# Fitting a nanobody to a DUF4288 domain-containing protein

A surface that mixes oily side chains, charged groups and exposed backbone poses a problem of balance. Covering apolar atoms is favorable, but each polar group stripped of water needs a new partner. The target here, a DUF4288 domain-containing protein from Actinomycetota, presents such a surface across helices, strands and loops.

Target sequence, possibly one domain of the protein: MSALSASVYRVTVRGRFRNLTEQAQRYLAGAQAEHDIFRSAYTEEGTFTYDERIQFFNLRYEVRAVDAAAAEATGQSEAELFLRTMGFGYDRLTVQVVDVSAIWDDVERRR

Starting nanobody: QLQLVESGGGLVQPGGSLRLSCEASGFTFSKAGLGWYRQAPGKQRELVAFDPLFIIPIYADSVKGRFTISRDNAKNTVYLQMNSLRPEDTAIYYCAAYFLDDPHIYRYWGKGTPVTVSS

Modelled complex:
Amino acid sequence: MSALSASVYRVTVRGRFRNLTEQAQRYLAGAQAEHDIFRSAYTEEGTFTYDERIQFFNLRYEVRAVDAAAAEATGQSEAELFLRTMGFGYDRLTVQVVDVSAIWDDVERRR
Amino acid sequence: QLQLVESGGGLVQPGGSLRLSCEASGFTFSKAGLGWYRQAPGKQRELVAFDPLFIIPIYADSVKGRFTISRDNAKNTVYLQMNSLRPEDTAIYYCAAYFLDDPHIYRYWGKGTPVTVSS
């Protein structure tokens, strides 16, 4: 096992926009191509994608945590923080978690 | 290159006031969500007040009515006016900035300014 002991998770937080201001809608419309749903990546700070109609979004995080429940809580907290911080109104979030520690450990050992 | 520099922290008695400043450089100030977080010893960093781009400022429930965030775009500075300070407000206060860059989220922190509320 790697010296870091914690498992590595890919966390996807999905939601629907709600009550967006006119300014937020114009910003998101102008930037949509750069946030296309197929530009997915998992990073510690997150990536943000949404559909062409500005209805649904995904936030994707790479999270180190002791278990999947902790990773889920971290991803949800990070997503809510981002959405509140930018002022993007949203509905209830759904969270998907995938443990990728085996892949990560295999890459590390090849070195 | 990109920097957030906090100032204005210090020691104050309960019921007193402080005004924190965060001067930003190295990015377009008007395109960032800006605000304040705090971290007390042994606790997680928590939101205090944030001035998002697209809605009115947001406050933690524990500081509503006592703290006010504002920004001055001409000075690239965000302020936190803290009134009616309580011992539980003791923490290191961090300025934070959020912005998007295709499709990545960028989040920056200042180094923090300590605030101690103590008799």

Nothing is measured in a laboratory: all structures and outcomes are computed predictions. Each variant is built on the working design, the best so far, and compared with it. Mutations always belong to the binder, and numbering runs sequentially along each chain, without an antibody scheme.

## Y98T/L100T

Per the model, binding after Y98T/L100T falls far below that of the starting design. In the binder's CDR3 loop, Tyr98 originally covers target Phe82, Thr85 and Met86, while Leu100 lies against target Tyr27, His35 and Phe82. The variant cannot be placed reliably. Two small, polar threonines probably cover this largely apolar patch poorly, and neither is kept.

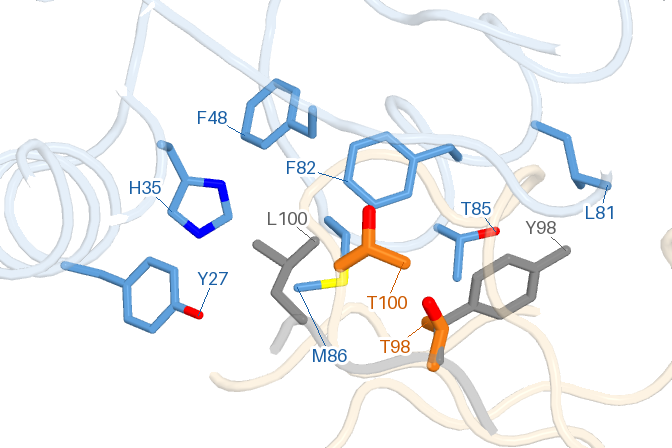
Y98T/L100T laid onto the earlier pose, with old side chains gray, new ones orange and target residues, including Tyr27, Phe82 and Met86, blue. Dashes in these pictures mark polar contacts in a single prediction; the description keeps to bonds found in a majority of the models.

## P103W/H104N

Carrying P103W/H104N, the binder is about unchanged in predicted binding. Tryptophan trades proline's contact with target Arg39 for Gln32 and Thr47, while asparagine only grazes the Thr47 that histidine rested against. The backbone hydrogen bond from position 103 to target Phe48 survives, which may explain the tolerance. The working design stands.

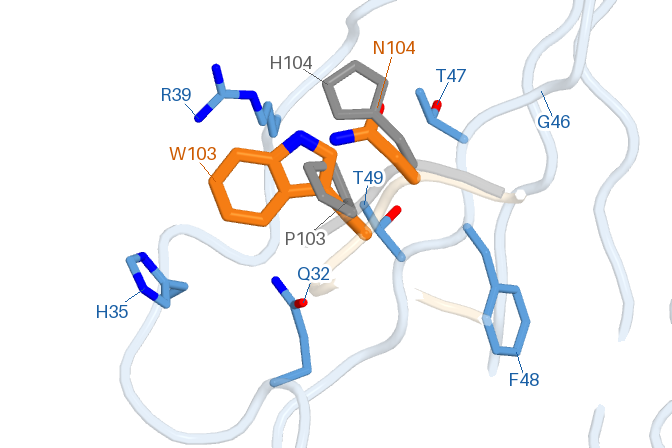
P103W/H104N beside target Gln32, Arg39, Thr47 and Phe48.

## L53I/L100D

Predicted affinity following L53I/L100D decreases sharply against the working design, and the pair is dropped. Binder Leu53, in CDR2, has no consistent partner beforehand, whereas Leu100 sits among the target's aromatic rings. No dependable pose emerges. The cost of burying a carboxylate there is a plausible cause, though the two mutations are not separated.

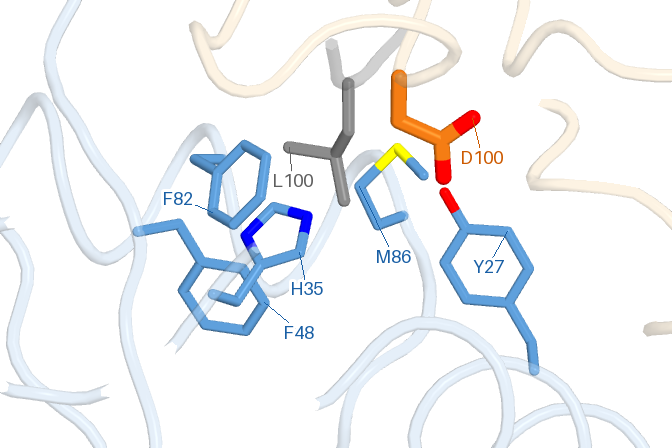
L100D laid onto the earlier pose, among target Tyr27, His35, Phe48, Phe82 and Met86.

## F54I/I58E

Modelled binding after F54I/I58E stays about level with the working design, which is retained. In CDR2, Phe54 contacts target Ala24, Tyr27, Met86 and Phe88; isoleucine instead meets Thr21, Gln23 and Ala24. Binder position 58 skims target Arg84 with either side chain. New contacts, including a hydrogen bond from binder Asp102 to target His35, may offset the missing ring.

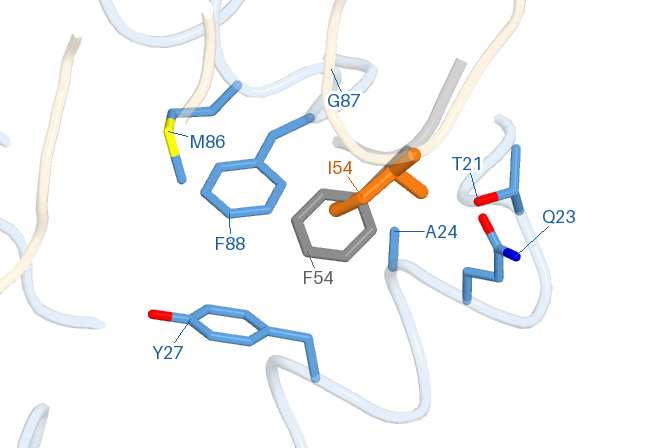
F54I with target Thr21, Gln23, Ala24, Tyr27, Met86 and Phe88.

## F50W

With F50W, the binder is predicted to be impaired relative to the working design. Phe50 of CDR2 rests on target Thr85, but the tryptophan variant has no trustworthy pose from which to read contacts. The larger indole may not fit so close to the target helix, and phenylalanine stays.

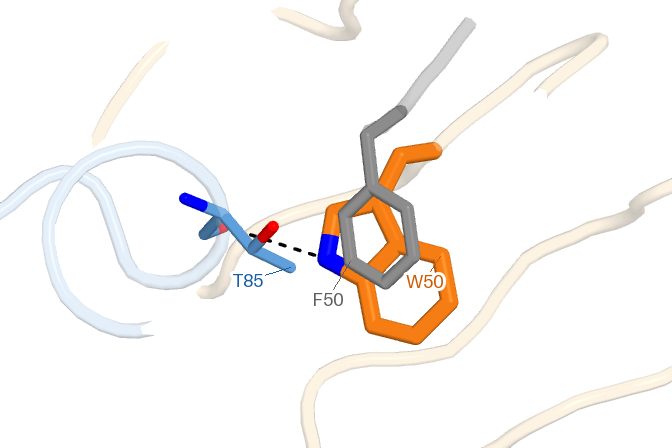
F50W next to target Thr85.

## F54M/R107K

Computed affinity following F54M/R107K is roughly maintained. Methionine finds no lasting replacement for the contacts of binder Phe54, while lysine preserves the salt bridge from CDR3 to target Glu78. Conserved charge plausibly accounts for the tolerance at 107, but the contacts do not explain why losing the ring costs so little. Neither mutation is adopted.

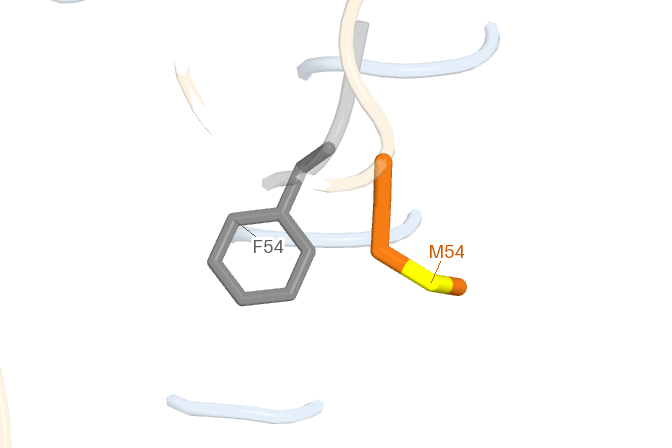
F54M, with the old binder laid onto the new pose and no target residue near enough to draw.

## D102K/I105Y

Per the model, binding after D102K/I105Y moves downward, so the working design stands. Binder position 102 remains at the fringe of target Glu34 and His35. Tyrosine at 105 gains hydrogen bonds to target Tyr61 and the Glu45 backbone, but loses isoleucine's backbone bond to Gly46 and its contact with Phe48. Disturbed strand pairing may outweigh the gains, although the lysine could also contribute.

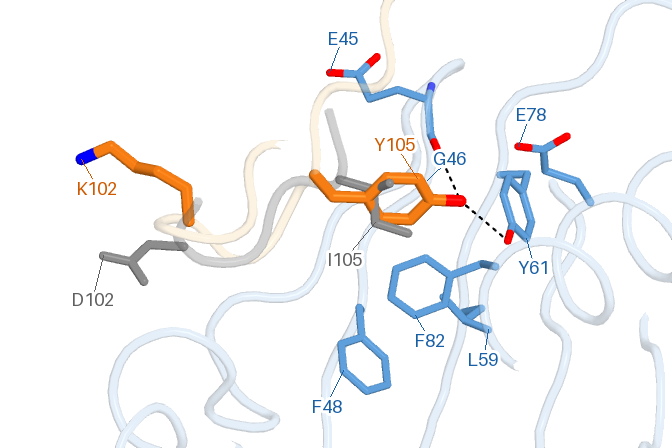
D102K/I105Y with target Glu45, Gly46, Phe48, Tyr61 and Phe82.

## P52Y/R107N

Carrying P52Y/R107N, the binder is severely impaired in predicted binding and is set aside. In the working design, Pro52 of CDR2 contacts target Met86, and Arg107 pairs with target Glu78. The variant's placement is uncertain. Asparagine cannot form a salt bridge and tyrosine is much bulkier than proline, so either could be responsible.

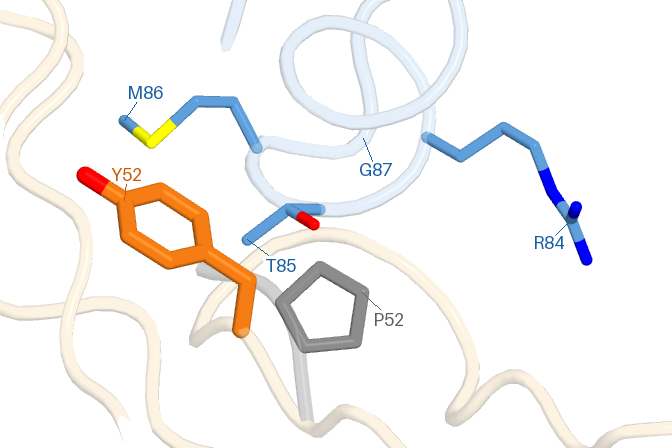
P52Y laid onto the earlier pose, near target Arg84, Thr85, Met86 and Gly87.

## D102G

Predicted affinity following D102G increases over the working design. The CDR3 aspartate only brushes target Glu34 and His35, and glycine is similarly peripheral, also approaching Arg39. Elsewhere, binder Arg107 gains a backbone hydrogen bond with target Glu45. Removing a negative charge near Glu34 may relieve repulsion and let the loop settle. D102G enters the working design.

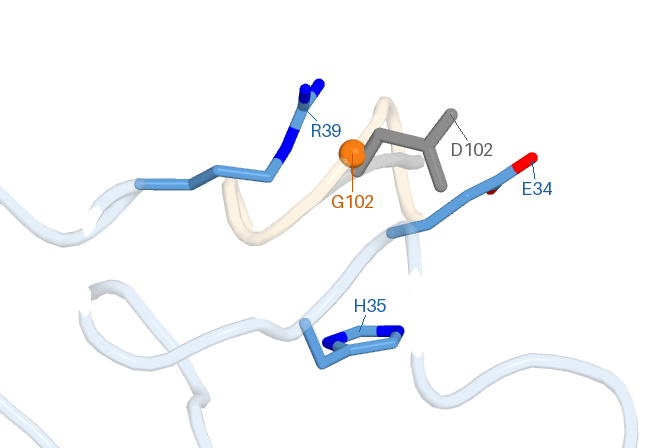
D102G beside target Glu34, His35 and Arg39.

## F50K/Y98I

Modelled binding after F50K/Y98I moves upward from the working design. Lysine keeps phenylalanine's contact with target Thr85 and adds a hydrogen bond to it. Isoleucine, like the tyrosine before it, covers target Phe82 and Thr85, and also reaches Leu81, which binder Tyr37 releases.

Binder Leu53 and Phe54 now form backbone hydrogen bonds with the backbone of target Met86. Replacing the rings may let CDR2 seat more closely, though neither mutation can be credited alone. Both are carried forward.

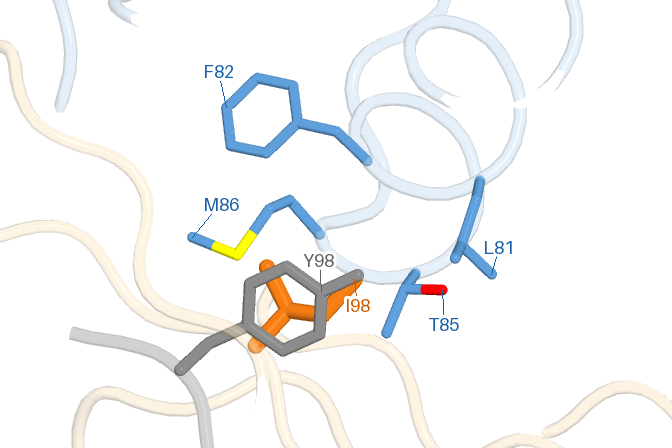
Y98I against target Leu81, Phe82, Thr85 and Met86.

## D51R/H104S

With D51R/H104S, the binder is expected to bind less well than the working design. Position 51 of CDR2 stays marginal to target Thr85. Serine gives up histidine's contact with target Thr47, and binder Arg107 loses its bond to target Glu45. Since asparagine at 104 loosened the Thr47 contact without evident cost in P103W/H104N, the charge reversal may matter too. The pair is discarded.

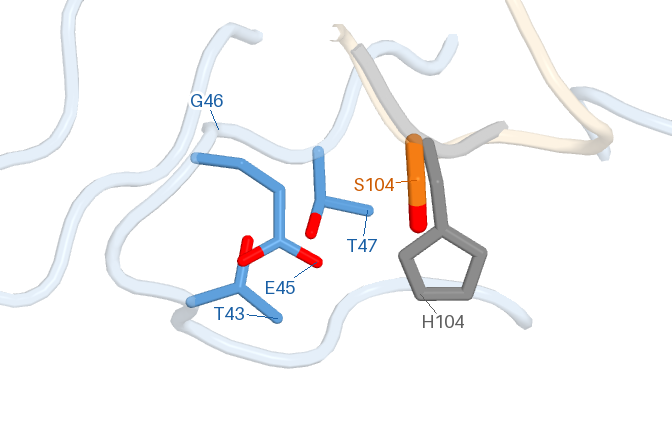
H104S near target Thr43, Glu45, Gly46 and Thr47.

## L53I/I98H

Computed affinity following L53I/I98H decreases greatly, and the working design stands. The contacts change little: binder Ile53 keeps leucine's hold on target Met86, and His98 still meets target Leu81, Phe82 and Thr85, although binder Phe54 no longer nestles against Met86. A polar imidazole in this apolar patch probably pays a desolvation cost that isoleucine avoids.

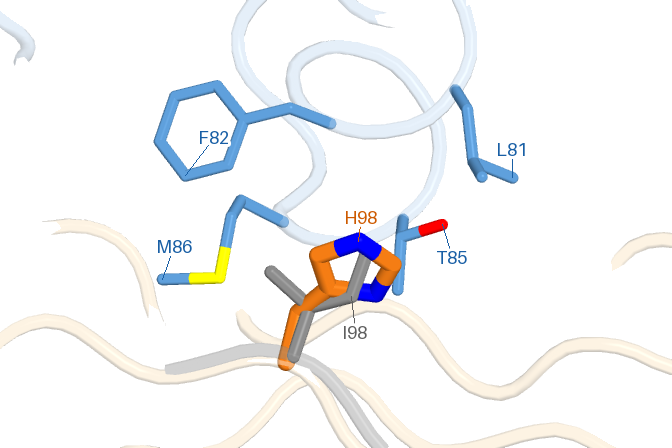
I98H among target Leu81, Phe82, Thr85 and Met86.

## L34M

Per the model, binding after L34M moves neither up nor down appreciably. This CDR1 residue makes only glancing contact with target Thr85 before and after. Exchanging similar apolar side chains here apparently matters little, and the working design keeps leucine.

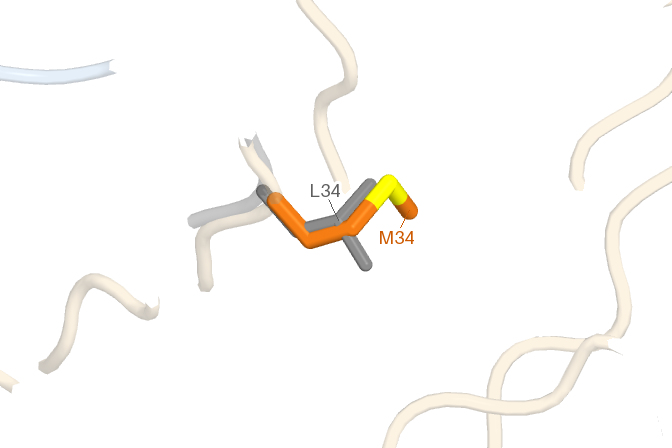
L34M, with no target residue close enough to be shown.

## K50F/L53F

Carrying K50F/L53F, the binder is predicted to bind far more weakly than the working design. Phe50 touches target Thr85 without lysine's hydrogen bond, and Phe53 leaves target Met86 for Tyr27. Both CDR2 backbone bonds to Met86 vanish, although binder Tyr37 regains contact with target Leu81. The two rings together seem to unseat the loop, and neither is kept.

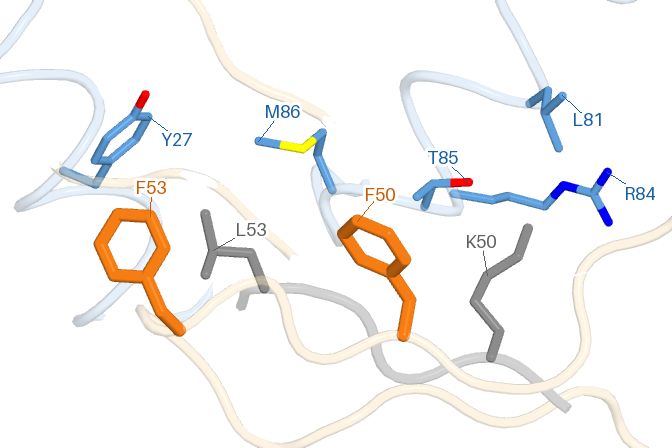
K50F/L53F with target Tyr27, Leu81, Arg84, Thr85 and Met86.

## L53I

Predicted affinity following L53I alone decreases, so leucine stays. Isoleucine retains the backbone bond and side-chain contact with target Met86, but neighboring binder Phe54 loses its packing there. Branching next to the backbone may distort a close fit. The drop is smaller than with L53I/I98H, suggesting that the histidine carries a penalty of its own.

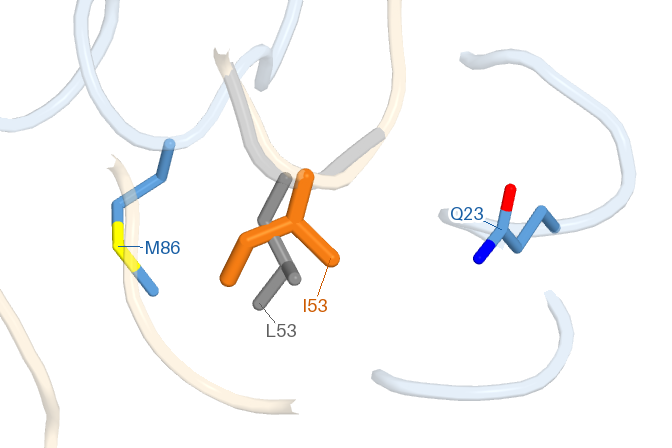
L53I beside target Gln23 and Met86.

## G102S

Modelled binding after G102S remains about level with the working design. Glycine by now makes a backbone hydrogen bond to target His35; serine also bonds to His35 and lies against it and Glu34. This suggests that being small and uncharged matters more here than glycine's special flexibility. Glycine is retained.

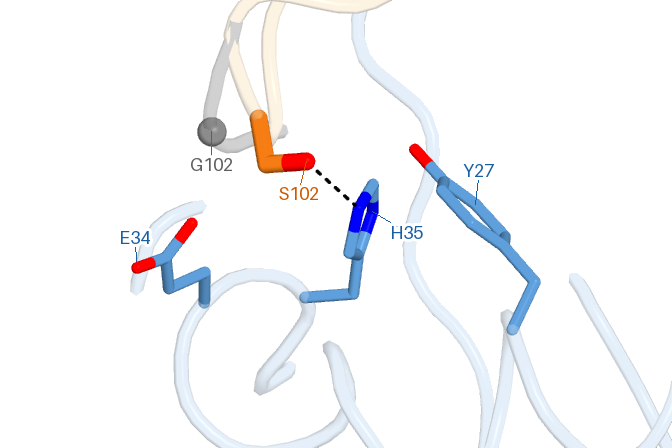
G102S near target Tyr27, Glu34 and His35.

## K31R/I55G

With K31R/I55G, the binder is improved in predicted binding over the working design. In CDR1, lysine grazes target Met86, and arginine grazes both Met86 and Tyr27. Glycine at 55 gives up isoleucine's contact with target Gly87 and just reaches Thr21. Binder Phe54 loses a hydrogen bond to target Thr21 and its packing with Met86, but binder Leu53 gains a backbone bond with target Thr85. Glycine may ease the CDR2 turn, though its effect is not isolated. Both mutations are kept.

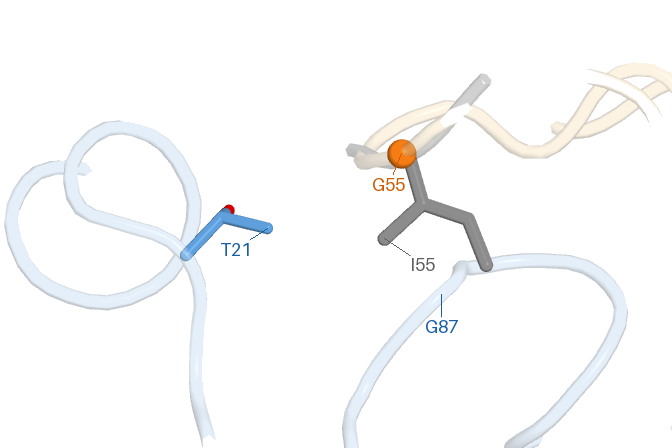
I55G with target Thr21 and Gly87.

## K31R/F50K/I55G/Y98I/D102G

The best design overall combines these five mutations and is predicted to bind far better than the start.

Final sequence: QLQLVESGGGLVQPGGSLRLSCEASGFTFSRAGLGWYRQAPGKQRELVAKDPLFGIPIYADSVKGRFTISRDNAKNTVYLQMNSLRPEDTAIYYCAAIFLDGPHIYRYWGKGTPVTVSS

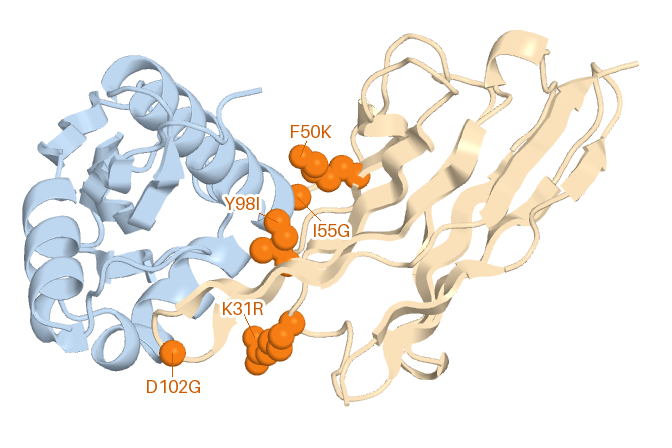
The final complex, with the target pale blue, the binder pale orange and side chains that differ from the start as orange spheres.

## What the target asks of a binder

The predictions favor aliphatic cover for the target's apolar patch. Binder Ile98 lies over target Leu81, Phe82, Thr85 and Met86, and binder Leu100 fills the space among target Tyr27, His35, Phe48, Phe82 and Met86.

They also favor backbone pairing beside that patch. In CDR3, Pro103 and Ile105 bond to target Phe48 and Gly46, supported by His104 against target Thr47 and by arginine or lysine at 107 facing target Glu78. In CDR2, Leu53 pairs with target Thr85 and Met86, and Phe54 with Met86. This arrangement does best with a hydrogen-bonding lysine at 50, leucine at 53 and glycine at 55, while binder position 102 is best small and neutral.

The clearest things to avoid, each tested alone, are tryptophan at 50, isoleucine at 53 and aspartate at 102. Paired mutations argue, less directly, against threonine or histidine at 98, threonine or aspartate at 100, aromatic rings at 52, 53 or 105, and loss of the positive charge at 107.